# Side-chain edits in a nanobody directed at an XRE-family regulator

The target was a DNA-binding transcriptional regulator from Caminicella sporogenes with an XRE-family helix-turn-helix domain. Every structure and binding outcome described here was computed, not measured.

Target sequence: MNINLKTLRLAGKISIKDMAKLLNISPITYSRKENGKYPFTQYEINKIIDFFEKPYEKIFNTQRHETKQEDINKLA

Starting nanobody: QVQLVESGGGLVQAGGSLRLSCAASGRLGSTLVIGWFRQAPGKEREIVGAISWAIGITYYADSVRGRVTISRDYAQNTVYLQMNSLKPEDTAVYYCAAVSKFSLRAMQEISEYKYWGQGTQVTVSS

Here is the predicted structure of the unmutated complex.
């Protein structure tokens, strides 16, 4: 779940349909990605960063990166 | 370089409707945002709304939300401001403006806009 992204979108009064237009994807695909069911591509991440003018970690929960690091540590 | 020309202003009775046009020329790139602003006598210029030229994402200020619609016509390189249920407090000079930076902030902040039209007067009589 990309909670920071959802919060920013709602605060800016931006619909799922408008975000889908931004990324040139379907509204259903955008909703699935915002909910964490699909990853964003790097292209999509860059578009989102530019649109909100916030660094990656402020938009995308650091949980994704921290989860990756924790997974690596558990293997050790 | 973006050049902008507003038209469609005039005198209208309260409760009436008016459509303003903003004809754009020059470099209309994928990051272009076109906004509508207004300035009543003795007041600061304020945003009415904005549209992303390539994508069609719109923003509306709370003071006009529900009463205005911004649309675009690619064939004529024109952005429209449709205003309904006009009130005397809508009396102002209306400007279109543009910036070649697409972001949420650029759609909302007057300080982001670099290219400005000359303005068109809208007068709403009671």
């Amino acid at each position: 779940m990309n909670i920071n992204l959802k919060t920013l979108r709602l605060a800016g009064k931006i619909s799922i349909k408008d975000m889908a237009k931004l990324l040139n994807i379907s509204p259903i695909t955008y909703s699935r990605k915002e909910n964490g069911k699909y990853p964003f591509t790097q292209y999509e991440i860059n578009k989102i960063i530019d649109f909100f003018e916030k660094p990656y970690e402020k938009i995308f929960n650091t949980q994704r990166h921290e989860t990756k690091q924790e997974d690596i540590n558990k293997l050790a | 370089q973006v050049q902008l020309v507003e038209s469609g202003g005039g005198l209208v009775q309260a409760g009436g409707s008016l459509r303003l046009s903003c004809a754009a020329s020059g470099r209309l790139g994928s990051t272009l945002v076109i906004g509508w602003f207004r300035q009543a006598p003795g007041k600061e210029r304020e945003i009415v709304g904005a549209i992303s030229w390539a994508i069609g994402i719109t923003y509306y200020a709370d003071s006009v939300r529900g009463r205005v619609t911004i649309s675009r016509d690619y064939a004529q390189n024109t952005v429209y401001l449709q205003m309904n249920s006009l009130k005397p407090e809508d009396t102002a000079v209306y400007y279109c403006a543009a910036v070649s930076k697409f972001s949420l902030r650029a759609m909302q902040e007057i300080s982001e806009y670099k290219y400005w039209g000359q303005g068109t007067q809208v007068t709403v009589s009671s």

The site comprised target G12, D18, K21, L22, D50, F51 and F52 in helices, and K13, I14 and E53 in loops. The nanobody approached it mainly through CDR2 (around positions 55 to 59) and CDR3 (around 100 to 112). Numbering is sequential along each chain and follows no antibody scheme. Each variant was made from, and compared with, the best design so far, called the incumbent.

## L to I at position 104

Binder L104 packed against target G12, I14, F51 and F52 and made a backbone hydrogen bond with F51. The variant was a poorer predicted binder. Isoleucine kept all these contacts, so they do not explain the loss, though branching nearer the backbone may have fitted less well.

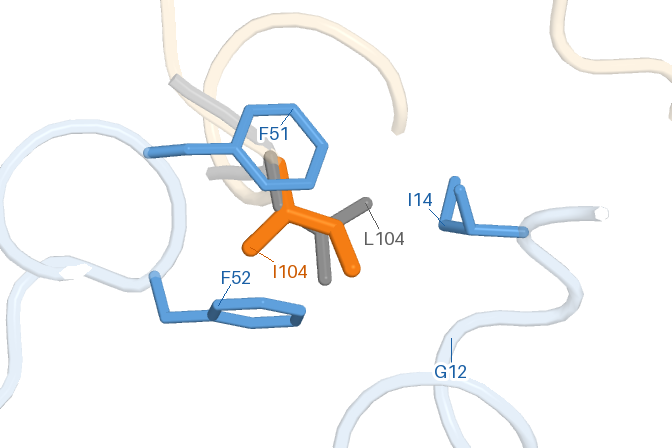
L to I at position 104 beside G12, I14, F51 and F52, with the old side chain gray, the new one orange and target residues blue. In every panel, a dashed line is a polar contact in that particular model; some don't hold up in repeat predictions, and the text doesn't count them.

## I to V at positions 55 and 57, F to S at 102, L to F at 104

Besides L104, these edits replaced I55, lying against target K21 and L22; I57, against D18 and L22; and F102, against L22 and F51. Predicted binding was essentially unchanged, and the incumbent stayed. V55 and S102 made only marginal contact, and F104 lost target F52. However, V57 added F51, and binder T58 gained hydrogen bonding to D18, so gains may have offset losses.

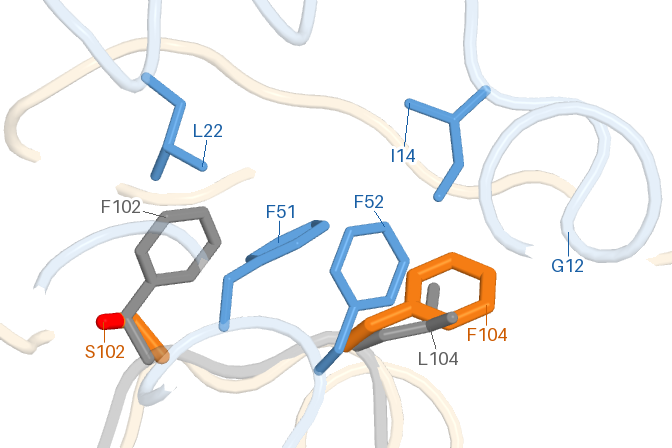
L to F at position 104 and F to S at 102, with target G12, I14, L22, F51 and F52.

## I to N at position 57

Binder I57 rested on target D18 and L22. Predicted affinity decreased sharply, and no reliable binding arrangement emerged. Since valine had been tolerated among other edits, the polar amide probably made a poor cover for the hydrophobic L22.

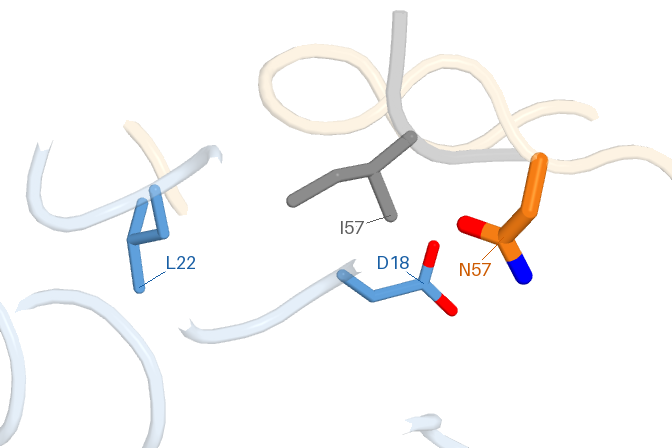
I to N at position 57, with target D18 and L22.

## I to L at position 55, K to V at 101, S to A at 103, Q to E at 108

Binder I55 contacted target K21 and L22, and K101 formed a salt bridge with E53. S103 lay against F51 and E53, hydrogen-bonding to the latter, while Q108 grazed G12. Predicted binding was much weaker, with no dependable placement. Losing polar partners for E53 may have contributed, but no edit was isolated.

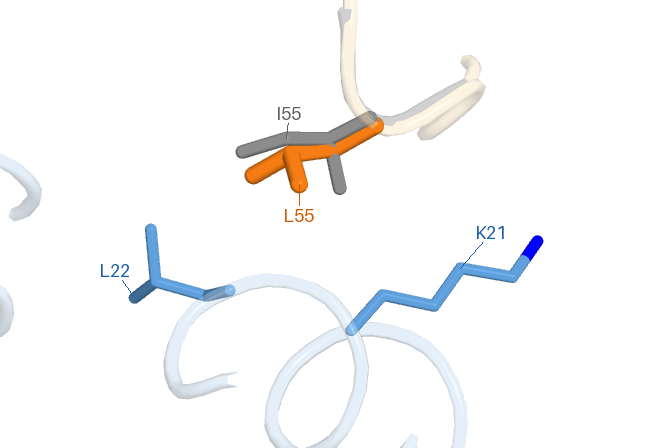
I to L at position 55 near target K21 and L22, overlaid on the earlier design's pose.

## I to L at position 55, K to P at 101, S to G at 103, L to R at 104

The original residues reached target K21 and L22 (I55), E53 (K101 and S103) and the hydrophobic patch around F51 (L104). This was a far poorer predicted binder, and its position was uncertain. Arginine would bring charge into that patch, while proline and glycine could have reshaped CDR3.

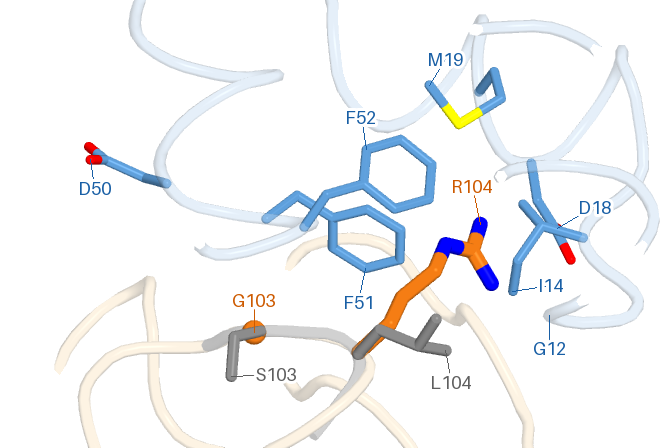
L to R at position 104 and S to G at 103, overlaid on the earlier pose, with target G12, I14, D18, M19, D50, F51 and F52.

## I to N at position 55, K to G at 101, L to F at 104, R to H at 105

Binder K101 and R105 both formed salt bridges with target E53, while I55 and L104 supplied hydrophobic packing. Predicted affinity fell steeply, and the complex could not be modelled confidently. F104 had appeared before without a net penalty, which cast more suspicion on the other edits.

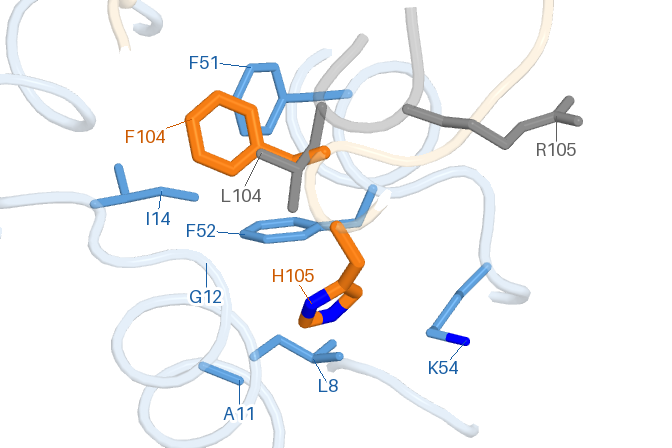
L to F at position 104 and R to H at 105, with target L8, A11, G12, I14, F51, F52 and K54.

## I to D at position 55, K to S at 101, S to E at 103, L to Y at 104

Binder I55 touched target K21 and L22, K101 and S103 engaged E53, and L104 occupied the hydrophobic patch. Predicted binding weakened greatly, leaving no trustworthy arrangement. Glutamate near E53 and aspartate near L22 were both plausible liabilities.

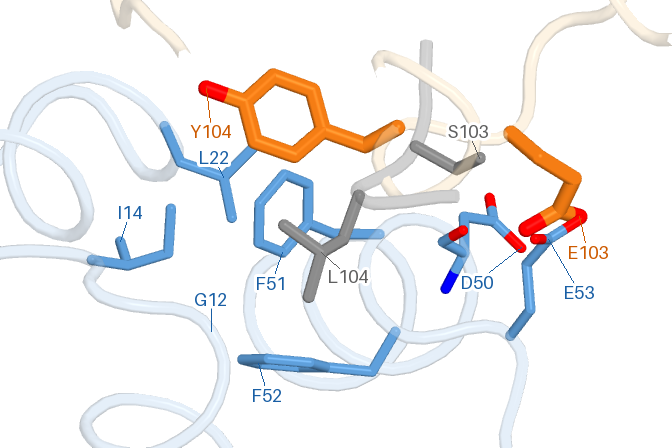
L to Y at position 104 and S to E at 103, overlaid on the earlier pose, with target G12, I14, L22, D50, F51, F52 and E53.

## I to R at position 55, S to N at 100, F to L at 102, Q to L at 108

Binder I55 and F102 shared target L22 and also touched K21 and F51, respectively. Q108 brushed G12, and S100 had no stable contact. The variant was a much poorer predicted binder and could not be placed reliably. Arginine might have been repelled by K21, although the edits' effects were inseparable.

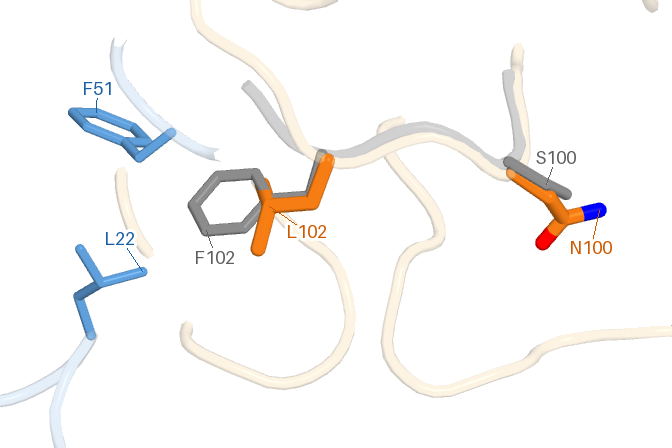
F to L at position 102 and S to N at 100, overlaid on the earlier pose, with target L22 and F51.

## F to L at position 102

Binder F102 spanned target L22 and F51. Predicted affinity increased, and this variant became the incumbent. L102 contacted only F51, while binder T58 gained a backbone hydrogen bond to D18 and I55 lost its packing on K21. The smaller hydrophobe may have let the nanobody settle differently. The preceding variant's loss thus probably involved its other edits.

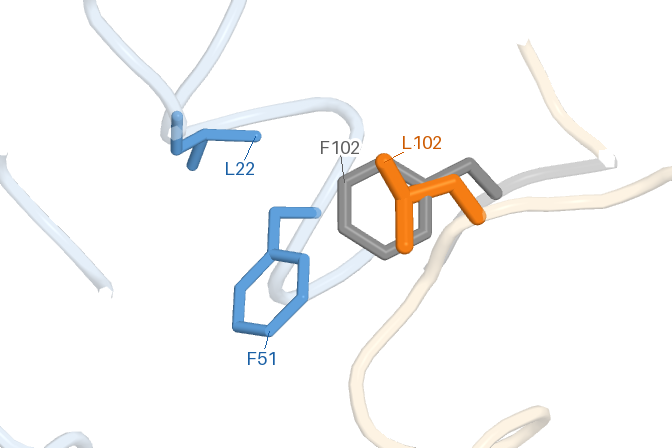
F to L at position 102, with target L22 and F51.

## I to K at position 57, L to T at 104, R to T at 105, Q to L at 108

In the new incumbent, I57 lay on target D18 and L22, L104 filled the hydrophobic patch, R105 paired with E53, and Q108 hydrogen-bonded to the G12 backbone. Predicted binding was far weaker, without a credible complex. Making both 57 and 104 polar probably undermined packing in both loops.

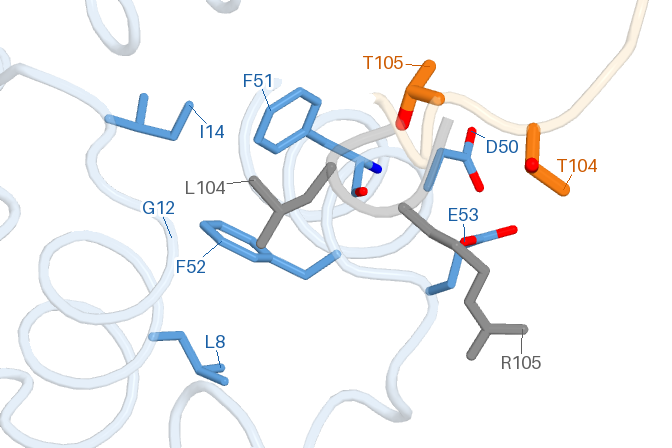
L to T at position 104 and R to T at 105, overlaid on the earlier pose, with target L8, G12, I14, D50, F51, F52 and E53.

## I to N at position 57, L to F at 102, S to K at 103, L to M at 104

Binder I57 covered target D18 and L22, the CDR3 residues all touched F51, and S103 also hydrogen-bonded to E53. Predicted affinity dropped markedly, and the arrangement was unresolved. N57 alone had been similarly costly and F102 reversed a gain, so little could be inferred about K103 or M104.

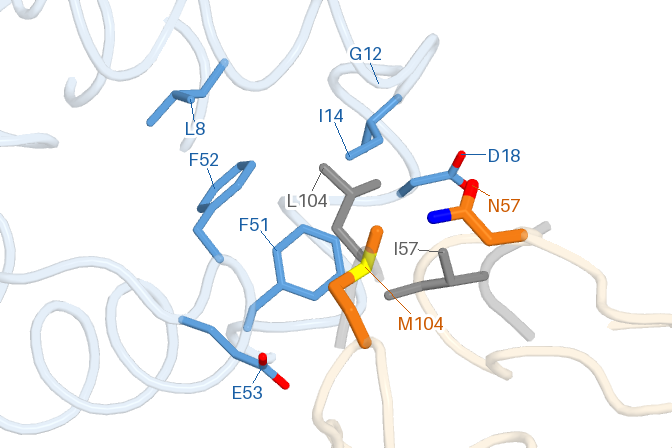
L to M at position 104 and I to N at 57, with target L8, G12, I14, D18, F51, F52 and E53.

## G to D at position 29, S to T at 103, I to E at 110, E to Q at 112

Binder S103 touched target F51 and hydrogen-bonded to E53, whereas G29 (in CDR1), I110 and E112 made no lasting contact. The variant was a better predicted binder, and all four edits were carried forward. T103 packed against E53 alone, without the hydrogen bond, and binder R105 lost its salt bridge. The other new residues stayed off the target, so the contacts did not explain the gain.

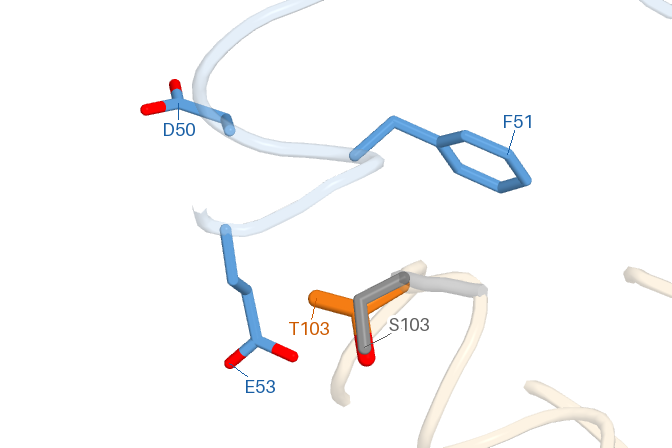
S to T at position 103, with target D50, F51 and E53.

## G to S at position 56, Y to F at 59, K to S at 101, L to Y at 102

Binder G56 skimmed target D18 and K21, Y59 skimmed G12 and K13, and K101 now only grazed E53. L102 lay against F51. Predicted binding became much weaker, with no convincing placement. Returning an aromatic ring to 102 may have contributed.

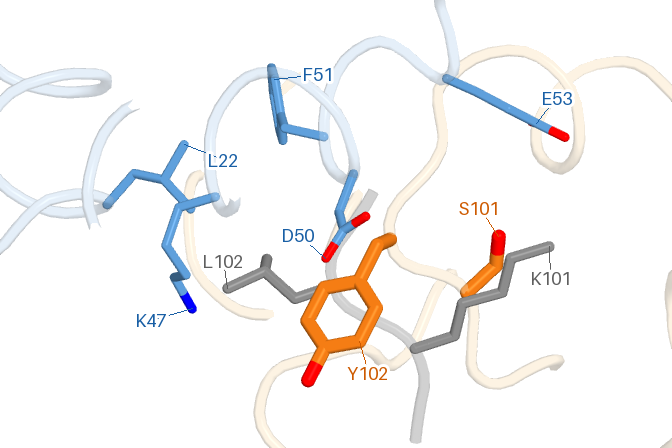
L to Y at position 102 and K to S at 101, with target L22, K47, D50, F51 and E53.

## L to S at position 102

Binder L102 packed against target F51. Predicted affinity decreased. Serine scarcely reached the ring, and although binder I55 regained K21, this apparently did not compensate. Leucine had now outperformed both a larger aromatic and a small polar residue, suggesting a preference for a medium-sized hydrophobe.

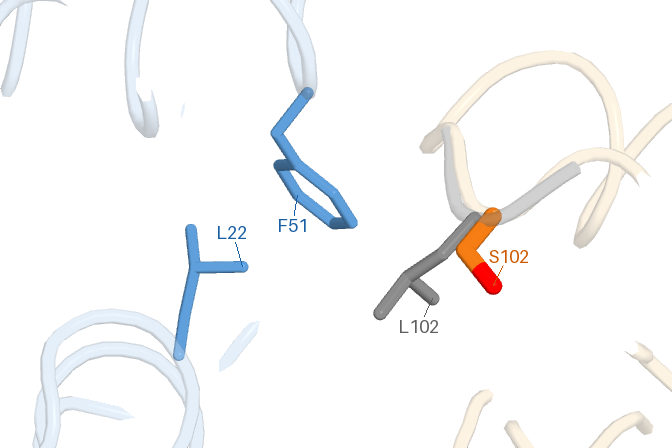
L to S at position 102, with target L22 and F51.

## I to L at position 57, Y to V at 59, L to R at 104, R to G at 105

Binder I57 and L104 held their hydrophobic contacts, while Y59 lightly touched target G12 and K13, and R105 brushed E53. The result was a far poorer predicted binder of uncertain orientation. Charge at 104 was again a likely, though unisolated, cause.

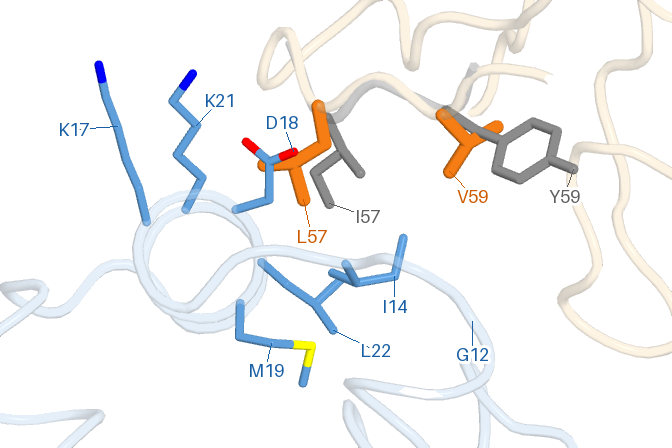
I to L at position 57 and Y to V at 59, overlaid on the earlier pose, with target G12, I14, K17, D18, M19, K21 and L22.

## T to P at position 58, Y to D at 59, L to V at 102, L to P at 104

Binder T58 and L104 made backbone hydrogen bonds to target D18 and F51, respectively. L102 packed on F51, and Y59 grazed G12 and K13. Predicted affinity decreased greatly, and no dependable complex emerged. Proline lacks a backbone NH and restricts the chain, so it could have disrupted either bond.

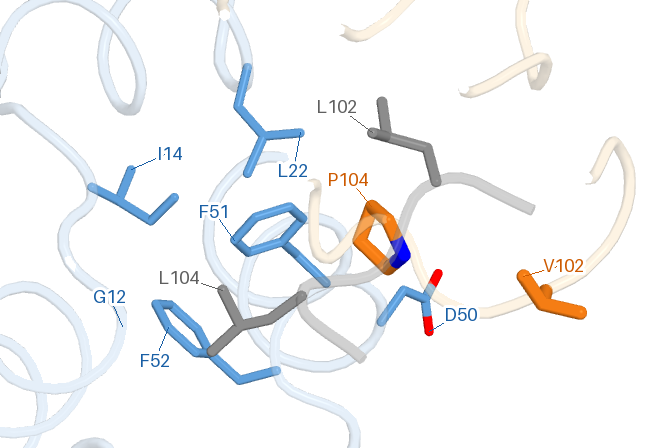
L to P at position 104 and L to V at 102, overlaid on the earlier pose, with target G12, I14, L22, D50, F51 and F52.

## L to A at position 32, G to M at 56, Y to L at 59, S to N at 100

Binder G56 lay at the fringe of target D18 and K21, and Y59 at that of G12 and K13. L32 (in CDR1) and S100 had no stable contact. Predicted binding was stronger, and the variant became the incumbent. M56 made a backbone hydrogen bond to K21 and L59 packed against I14, while binder T58 lost its bond to D18. A32 and N100 stayed off the target. The new CDR2 contacts plausibly helped, but neither edit was tested alone.

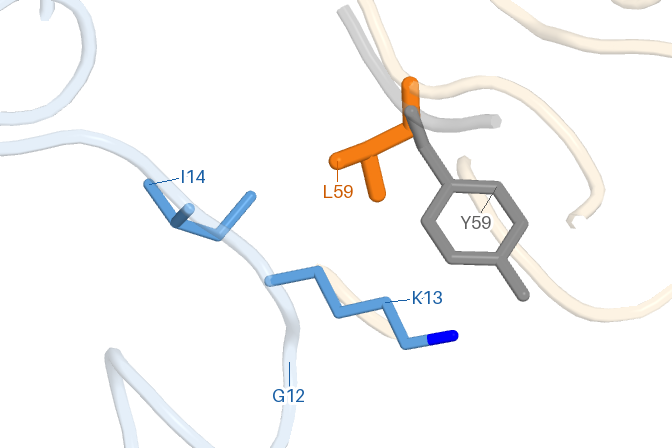
Y to L at position 59, with target G12, K13 and I14.

## The final design and what the target favored

This last incumbent was the best design overall, a far better predicted binder than the start, with a confidently modelled interface.

Final nanobody: QVQLVESGGGLVQAGGSLRLSCAASGRLDSTAVIGWFRQAPGKEREIVGAISWAIMITLYADSVRGRVTISRDYAQNTVYLQMNSLKPEDTAVYYCAAVNKLTLRAMQEESQYKYWGQGTQVTVSS

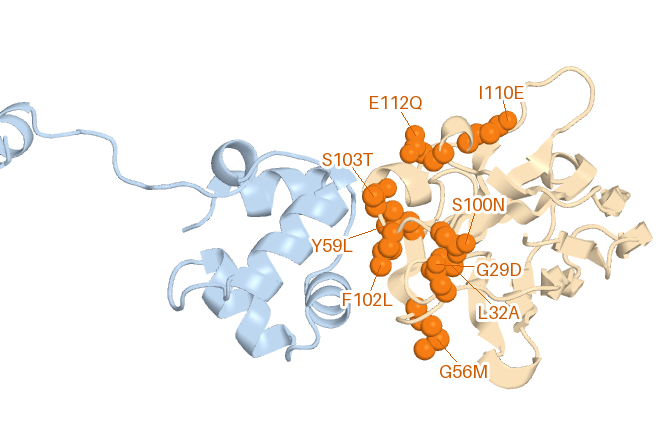
The final complex, with the target pale blue, the binder pale orange and side chains differing from the start as orange spheres.

The predictions favored hydrophobic packing from both loops. In CDR3, leucine at 104 covered target G12, I14, F51 and F52 and kept its backbone bond to F51, while leucine at 102 suited F51. In CDR2, isoleucines at 55 and 57 covered L22, with I57 also reaching D18 and K21. M56 against K21, L59 against I14 and T103 against E53 were favored only as parts of combined edits.

Charge pairing with target E53 appeared dispensable, since the final design lacked it. Framework D62 kept a salt bridge with target K13, and R65 stayed near that lysine despite their like charges, but neither was varied.

The predictions argued most directly against asparagine at 57, serine or phenylalanine at 102, and isoleucine at 104. Combined edits also suggested avoiding charged or strongly polar residues at 55 and 104, and proline where the binder's backbone hydrogen-bonds to the target.